# Nanobody variants against an alphaproteobacterial rhodanese domain-containing protein

The target is a rhodanese domain-containing protein from Alphaproteobacteria.

Target sequence: MAEMLTLAALAAHPERFHLIDVRDAEDYAAAHVTGAVHIPLADLEARRVDIPPGKTPVTICGKGGGRSAEGAGMLRKHDHPDALWLEGGTTGWLAQNP

Starting nanobody (numbered sequentially, not by an antibody scheme): QVQLVESGGGLVQAGGSLRLSCAASGFTSSIIEMGWYRQAPGKQRELVAAISDGGITAYADFVKGRFTISRGNAKNTVYLQMNSLSVEDTAVYYCATLAIPGPGSPLRRYWGQGTQVTVSS

Modelled complex:
Amino acid sequence: MAEMLTLAALAAHPERFHLIDVRDAEDYAAAHVTGAVHIPLADLEARRVDIPPGKTPVTICGKGGGRSAEGAGMLRKHDHPDALWLEGGTTGWLAQNP
Amino acid sequence: QVQLVESGGGLVQAGGSLRLSCAASGFTSSIIEMGWYRQAPGKQRELVAAISDGGITAYADFVKGRFTISRGNAKNTVYLQMNSLSVEDTAVYYCATLAIPGPGSPLRRYWGQGTQVTVSS
Repeated sequence: MAEMLTLAALAAHPERFHLIDVRDAEDYAAAHVTGAVHIPLADLEARRVDIPPGKTPVTICGKGGGRSAEGAGMLRKHDHPDALWLEGGTTGWLAQNP
Repeated sequence: QVQLVESGGGLVQAGGSLRLSCAASGFTSSIIEMGWYRQAPGKQRELVAAISDGGITAYADFVKGRFTISRGNAKNTVYLQMNSLSVEDTAVYYCATLAIPGPGSPLRRYWGQGTQVTVSS
């Protein structure tokens, strides 16, 4: 299981994280965490080269866990040992940061 | 060496209160967040509450209004005040930090060994 980033830690240190929304394109287009880039989970392994160094990558799905935990785990096994997933996901963040 | 030590768990009657404490030591770099997680038998571990180094708090939906996380006066110490406990709160409670423990180490979550909370009906 990949490590989790809380909403509080993201709010306190937004500059440390590179946010990656791993949901389907329709979900991303409808609403997403401000600043999140879109890489669907199915594409994430192949598109690891698009993830810049220097920030902690954070995968985001709808409510956290699930696809985001899977994506963060895959990133940790390859080139991003510090990868995290966002607890509460897009729904959790937007409820506190409308 | 990093260490997180939980205390304050135990047996309590439903409706009662407990206060958990956690002290983190051995971190030479910043701890950016401390928090509490719990794991009940047969369940996945879940966030209870967290507090950032700037004082921003987060609570799980099931906790709102009953539990309060706070920082202590001692360095890298947090408390969880748990009120109005019910049998559904029975779990092992884990303290955790999100931190860089020293130069050159990646940001990671570090866990204590847990403290048992048991709420009797």

All structures and outcomes here are computed rather than measured, and real binding may differ.

## Contacts across the CDR loops

Ala50His, in the binder's CDR2, ranks worse than the starting design. Ala50 only grazes target Thr6, and with histidine no reliable complex is predicted. The ring may be too bulky for this space.

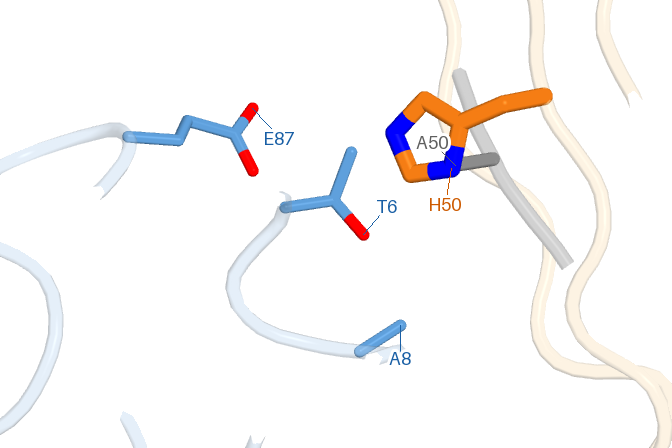
Ala50His, with the old side chain in gray, the new one in orange, and target Thr6, Ala8 and Glu87 in blue. Throughout, dashed lines are the polar contacts of just the one model drawn; the text counts only contacts that most of the models share.

Leu98Arg, in CDR3, is predicted to be damaging. The leucine lightly touches target Leu5, Ala9 and Leu84, while the variant cannot be placed with confidence. A charge probably suits these nonpolar neighbors poorly.

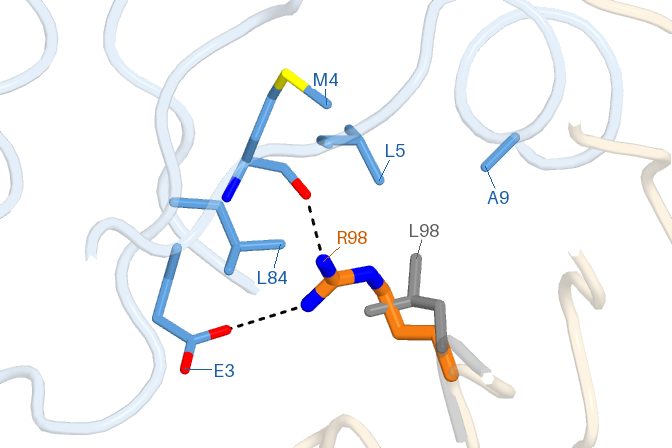
Leu98Arg with target Leu5, Ala9 and Leu84.

The CDR1 swap Ile32Val is expected to give a weaker binder. Ile32 rests against target His13, and shortening it by one carbon leaves the binding mode uncertain, suggesting that its reach matters.

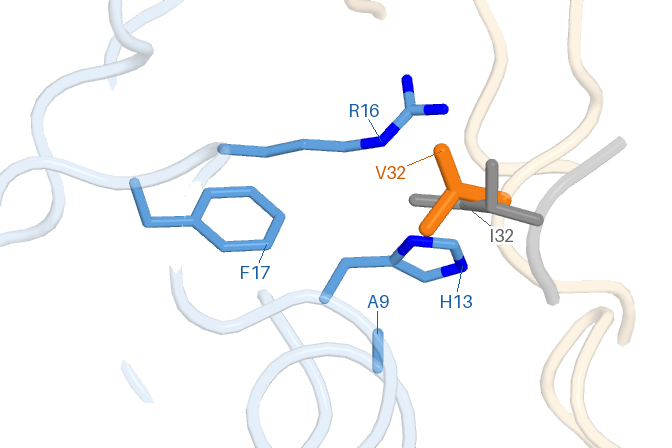
Ile32Val with target His13, Arg16 and Phe17.

Leu107Asp, in CDR3, is predicted to diminish binding. Leucine lies against target Phe17, whereas aspartate yields no dependable complex. A carboxylate is probably a poor partner for the aromatic ring.

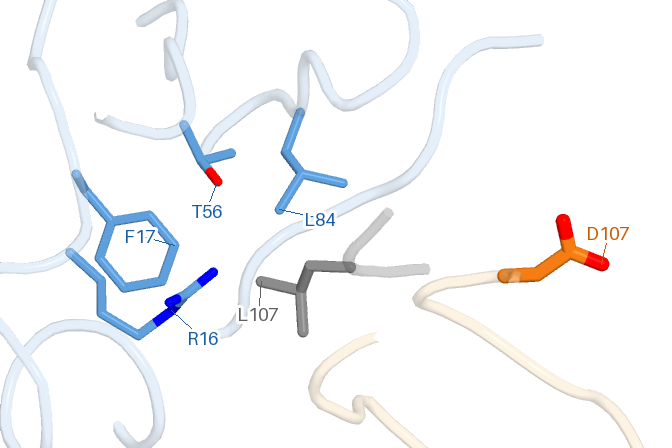
Leu107Asp overlaid on the starting pose, with target Arg16, Phe17 and Thr56.

Together, the CDR3 swaps Leu107Gln and Arg108Ser rank worse. Glutamine puts a polar group where leucine meets target Phe17, and Arg108 has no consistent contact to lose. The variant's placement is unresolved, and neither swap can be blamed alone.

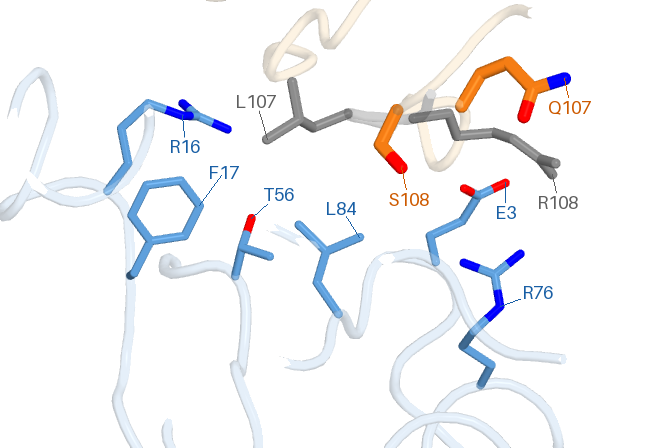
Leu107Gln and Arg108Ser overlaid on the starting pose, with target Glu3, Phe17 and Arg76.

In CDR2, Asp53Gln is predicted to be damaging. Asp53 sits against target His13 and hydrogen-bonds to it. The longer, neutral glutamine gives no trustworthy pose, perhaps because it cannot reproduce that pairing.

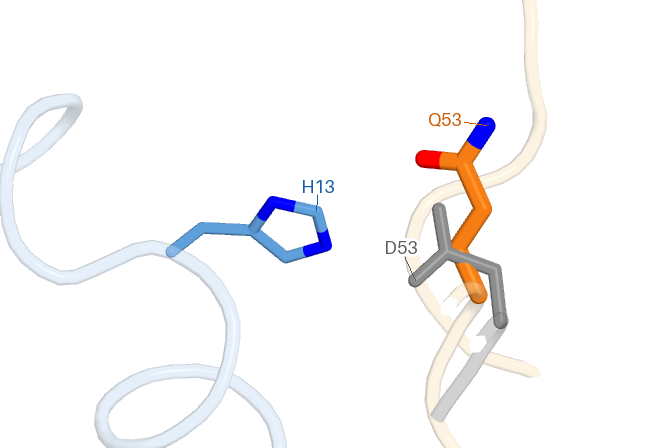
Asp53Gln with target His13.

Asp53Ser ranks worse than the starting design, which is still the current lead. Its complex is also uncertain. With two neutral polar replacements disfavored, target His13 may prefer aspartate's charge or geometry.

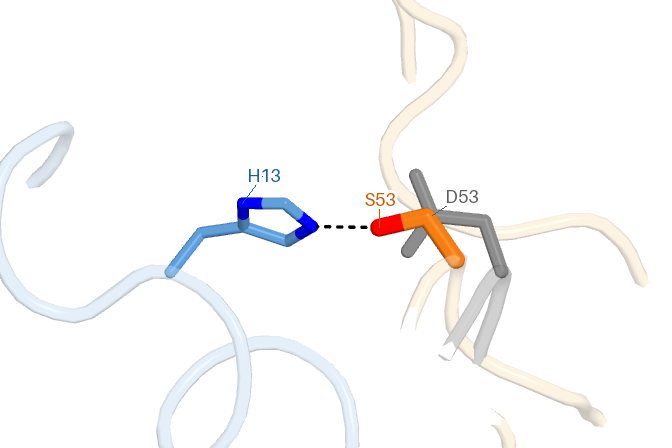
Asp53Ser with target His13.

The CDR1 variant Glu33Tyr is expected to be a weaker binder. Glu33 hydrogen-bonds to target Thr6 and lies against both Thr6 and Ala9. Tyrosine gives no settled arrangement, possibly because its rigid ring cannot position a hydrogen-bonding group in the same way.

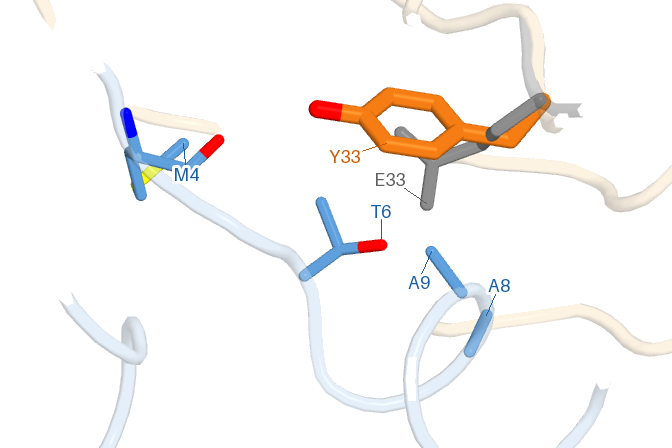
Glu33Tyr overlaid on the starting pose, with target Met4, Thr6 and Ala9.

Ser52Thr, in CDR2, ranks far better and becomes the current lead. Serine only brushes target Ala8 and Ala12, while threonine sits firmly against both, although binder Glu33 loses its contact with target Ala9. The added methyl group plausibly fills a gap beside the two alanines, which lie one helical turn apart.

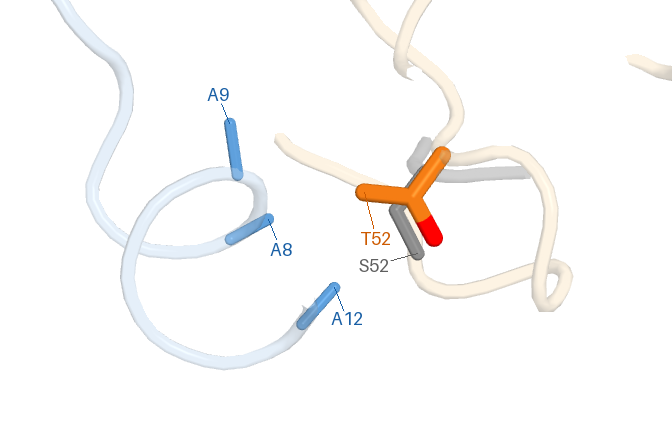
Ser52Thr with target Ala8, Ala9 and Ala12.

## CDR3 near target Arg16 and Phe17

Combining Gly104Thr and Leu107Phe is predicted to diminish binding relative to the current lead. Binder position 104 makes no steady contact before or after. Phe107 keeps the contact with target Phe17 and adds target Thr56, so the contacts do not explain the decline.

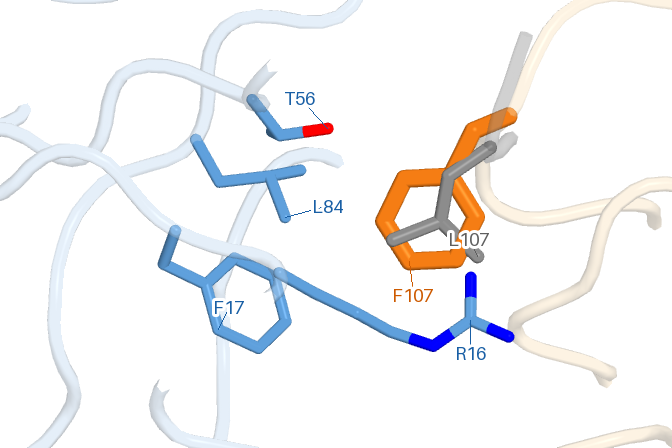
Leu107Phe with target Arg16, Phe17 and Thr56.

Ile100Pro is predicted to boost binding greatly and is carried forward. Both residues merely skim target Arg16, but contacts shift elsewhere. Binder Pro106 gains target Gly54 and Lys55, and binder Leu107 gains target Arg16 as binder Ile32 loses it. Proline restricts the backbone, so it may hold CDR3 in a shape that presents these residues better.

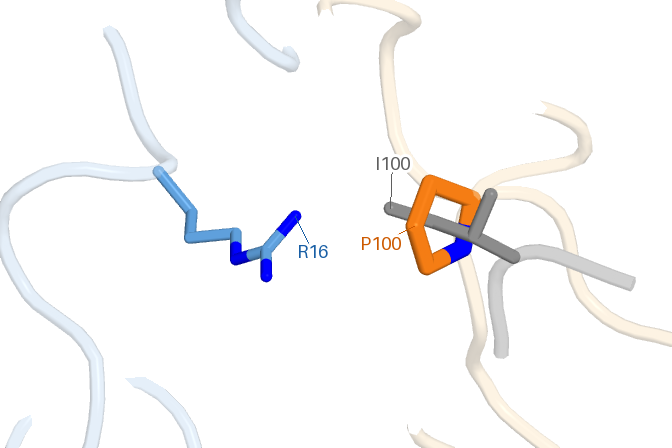
Ile100Pro with target Arg16.

## The target surface from Thr6 to His13

Gly54Lys, in the binder's CDR2, is predicted to be tolerated, ranking about level with the current lead, which stays unchanged. Where glycine has no lasting contact, lysine lies against target Ala12 and hydrogen-bonds to its backbone. Binder Asp53 and Ile56 also gain packing against target His13 and Ala12, respectively. These additions bring no clear benefit.

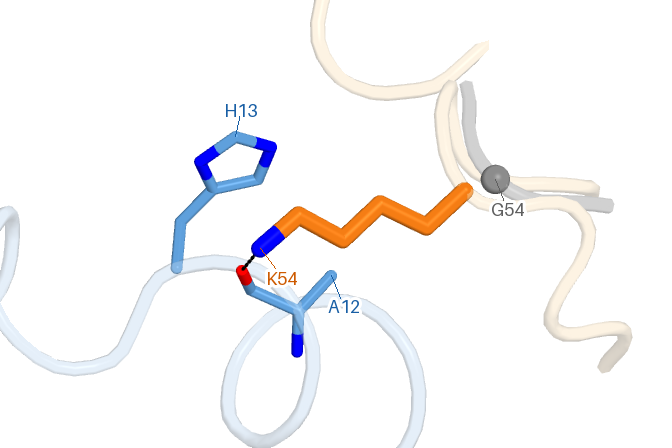
Gly54Lys with target Ala12 and His13.

Glu33Ser, in CDR1, is predicted to be highly damaging. It removes the glutamate that hydrogen-bonds to target Thr6, and no reliable complex emerges. Alongside the tyrosine result, this suggests that a hydroxyl cannot stand in for a carboxylate at this distance.

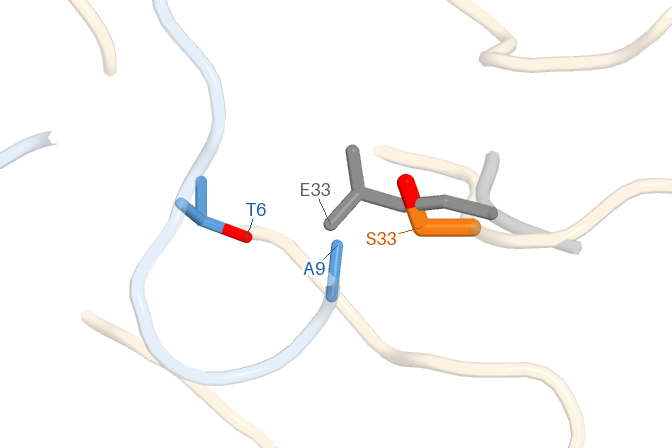
Glu33Ser with target Thr6 and Ala9.

## CDR3 at the target loops around Gly54 and Asp82

Pro106Glu ranks far worse. Proline nestles against target Gly54, Lys55, Thr56 and Asp82, whereas glutamate keeps only faint contact with the last two. Lost packing and repulsion from target Asp82 are both plausible causes.

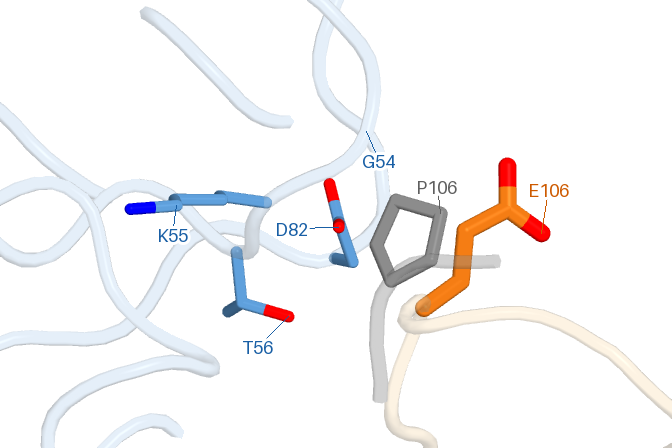
Pro106Glu with target Gly54, Lys55, Thr56 and Asp82.

Pro106Ile is expected to give a much weaker binder. Isoleucine retains target Gly54, Lys55 and Asp82 but not Thr56. Meanwhile, binder Ser105 gains a hydrogen bond to the backbone of target Gly54, and binder Ile32 regains target Arg16. The contacts hardly explain so large a drop, and both swaps here suggest that proline's ring or backbone constraint matters.

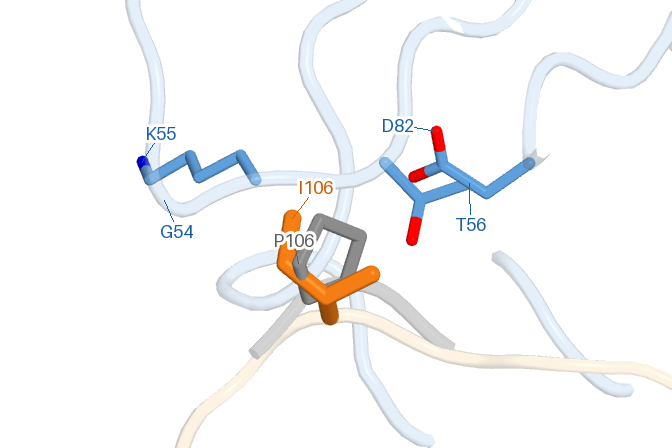
Pro106Ile with target Gly54, Lys55, Thr56 and Asp82.

## CDR2 along the alanine-rich helix

Pairing Gly54Lys with Ile56Leu is predicted to be advantageous, and this variant becomes the current lead. Binder Lys54 again touches target Ala12 and bonds to its backbone. Leu56 spans target Ala8, Ala11 and Ala12, where isoleucine reaches only Ala8. Binder Ile32 and Asp53 gain packing against target Arg16 and His13, respectively. Since Gly54Lys alone is neutral, the benefit appears to need leucine, by itself or in concert with lysine. Its shape may cover the alanines better.

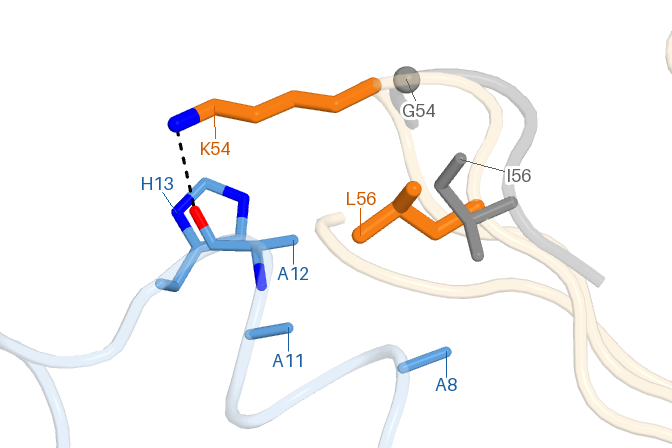
Ile56Leu and Gly54Lys with target Ala8, Ala11, Ala12 and His13.

Ala50Pro with Thr52Ile ranks worse. Binder Pro50 and framework Leu47 gain packing against target Thr6, while Ile52 meets target Ala8 and Ala9 instead of Ala8 and Ala12. Binder Asp53, Lys54 and Leu56 lose packing against target His13, Ala12 and Ala11, respectively. CDR2 seems to trade part of its hold on the helix for Thr6, though either swap could be responsible.

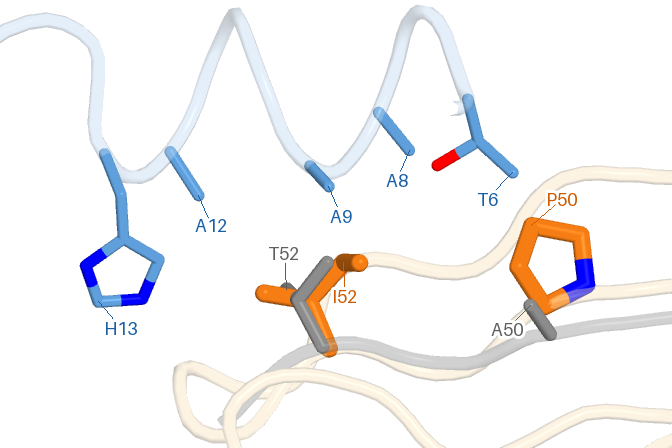
Thr52Ile and Ala50Pro with target Thr6, Ala8, Ala9 and Ala12.

## CDR3 at the target's N-terminus and Phe17

Ala50Val in CDR2 with Arg109Asn in CDR3 is predicted to diminish binding sharply. Arg109 hydrogen-bonds to the backbone of target Ala2 and Met4, whereas the shorter asparagine only grazes target Glu3, Met4 and Leu84. Val50 presses on target Thr6, and framework Tyr37, Arg45 and Leu47 gain target Met4, Met1 and Thr6, respectively. Binder Ile32, Leu56 and Ala58 lose target Arg16, Ala8 and Thr6, in that order. The missing hydrogen bonds are a likely cost, but the two swaps are not tested separately.

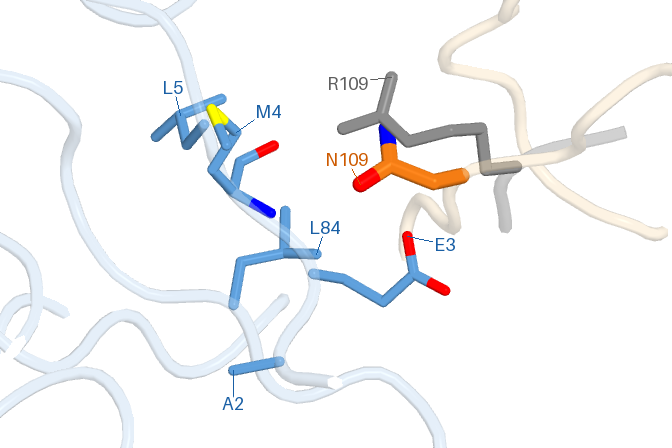
Arg109Asn with target Ala2, Glu3, Met4 and Leu84.

Leu107Phe alone is expected to give a weaker binder than the current lead. Both side chains lie against target Arg16 and Phe17, but a backbone hydrogen bond to target Thr56 gives way to simple packing, and binder Ile32 loses target Arg16. The larger ring may nudge the loop out of position.

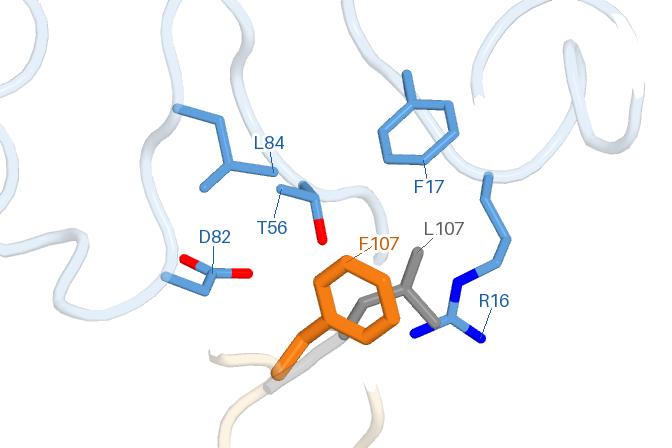
Leu107Phe with target Arg16, Phe17, Thr56 and Asp82.

## The whole interface

The best design carries Ser52Thr, Gly54Lys, Ile56Leu and Ile100Pro. It ranks far better than the start, and its interface is predicted with confidence.

Final sequence: QVQLVESGGGLVQAGGSLRLSCAASGFTSSIIEMGWYRQAPGKQRELVAAITDKGLTAYADFVKGRFTISRGNAKNTVYLQMNSLSVEDTAVYYCATLAPPGPGSPLRRYWGQGTQVTVSS

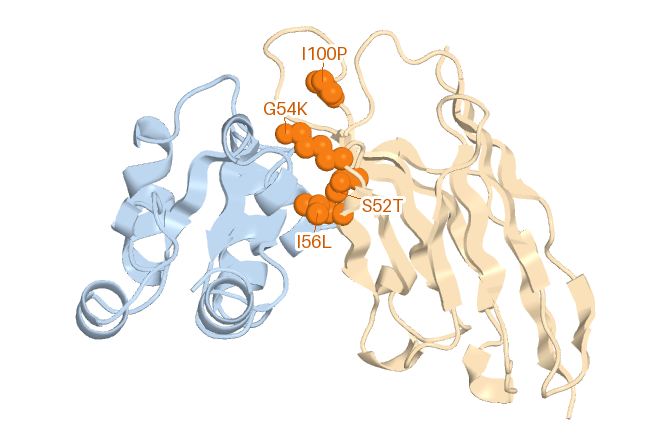
The final complex, with the target in pale blue, the binder in pale orange and side chains that differ from the start as orange spheres.

The predictions favor a binder that covers target Ala8, Ala11 and Ala12 with modest, branched side chains, namely threonine at binder position 52 and leucine at 56. Lysine at 54 fits alongside them but shows no benefit alone. In CDR3, they favor prolines at 100 and 106, probably in part for loop shape, and leucine at 107 against target Arg16 and Phe17. The preferred polar anchors are binder Glu33 for target Thr6, Asp53 for target His13 and Arg109 for the target's N-terminal backbone, with binder Ile32 adding packing at target His13 and Arg16.

On the binder, the predictions disfavor arginine at 98, acidic residues at 106 or 107, bulky rings at 33, 50 or 107, shorter side chains at 32 or 33, and neutral replacements for Asp53. Even a nonpolar substitute for Pro106 is costly, and variants that add contacts while giving up established ones often rank worse.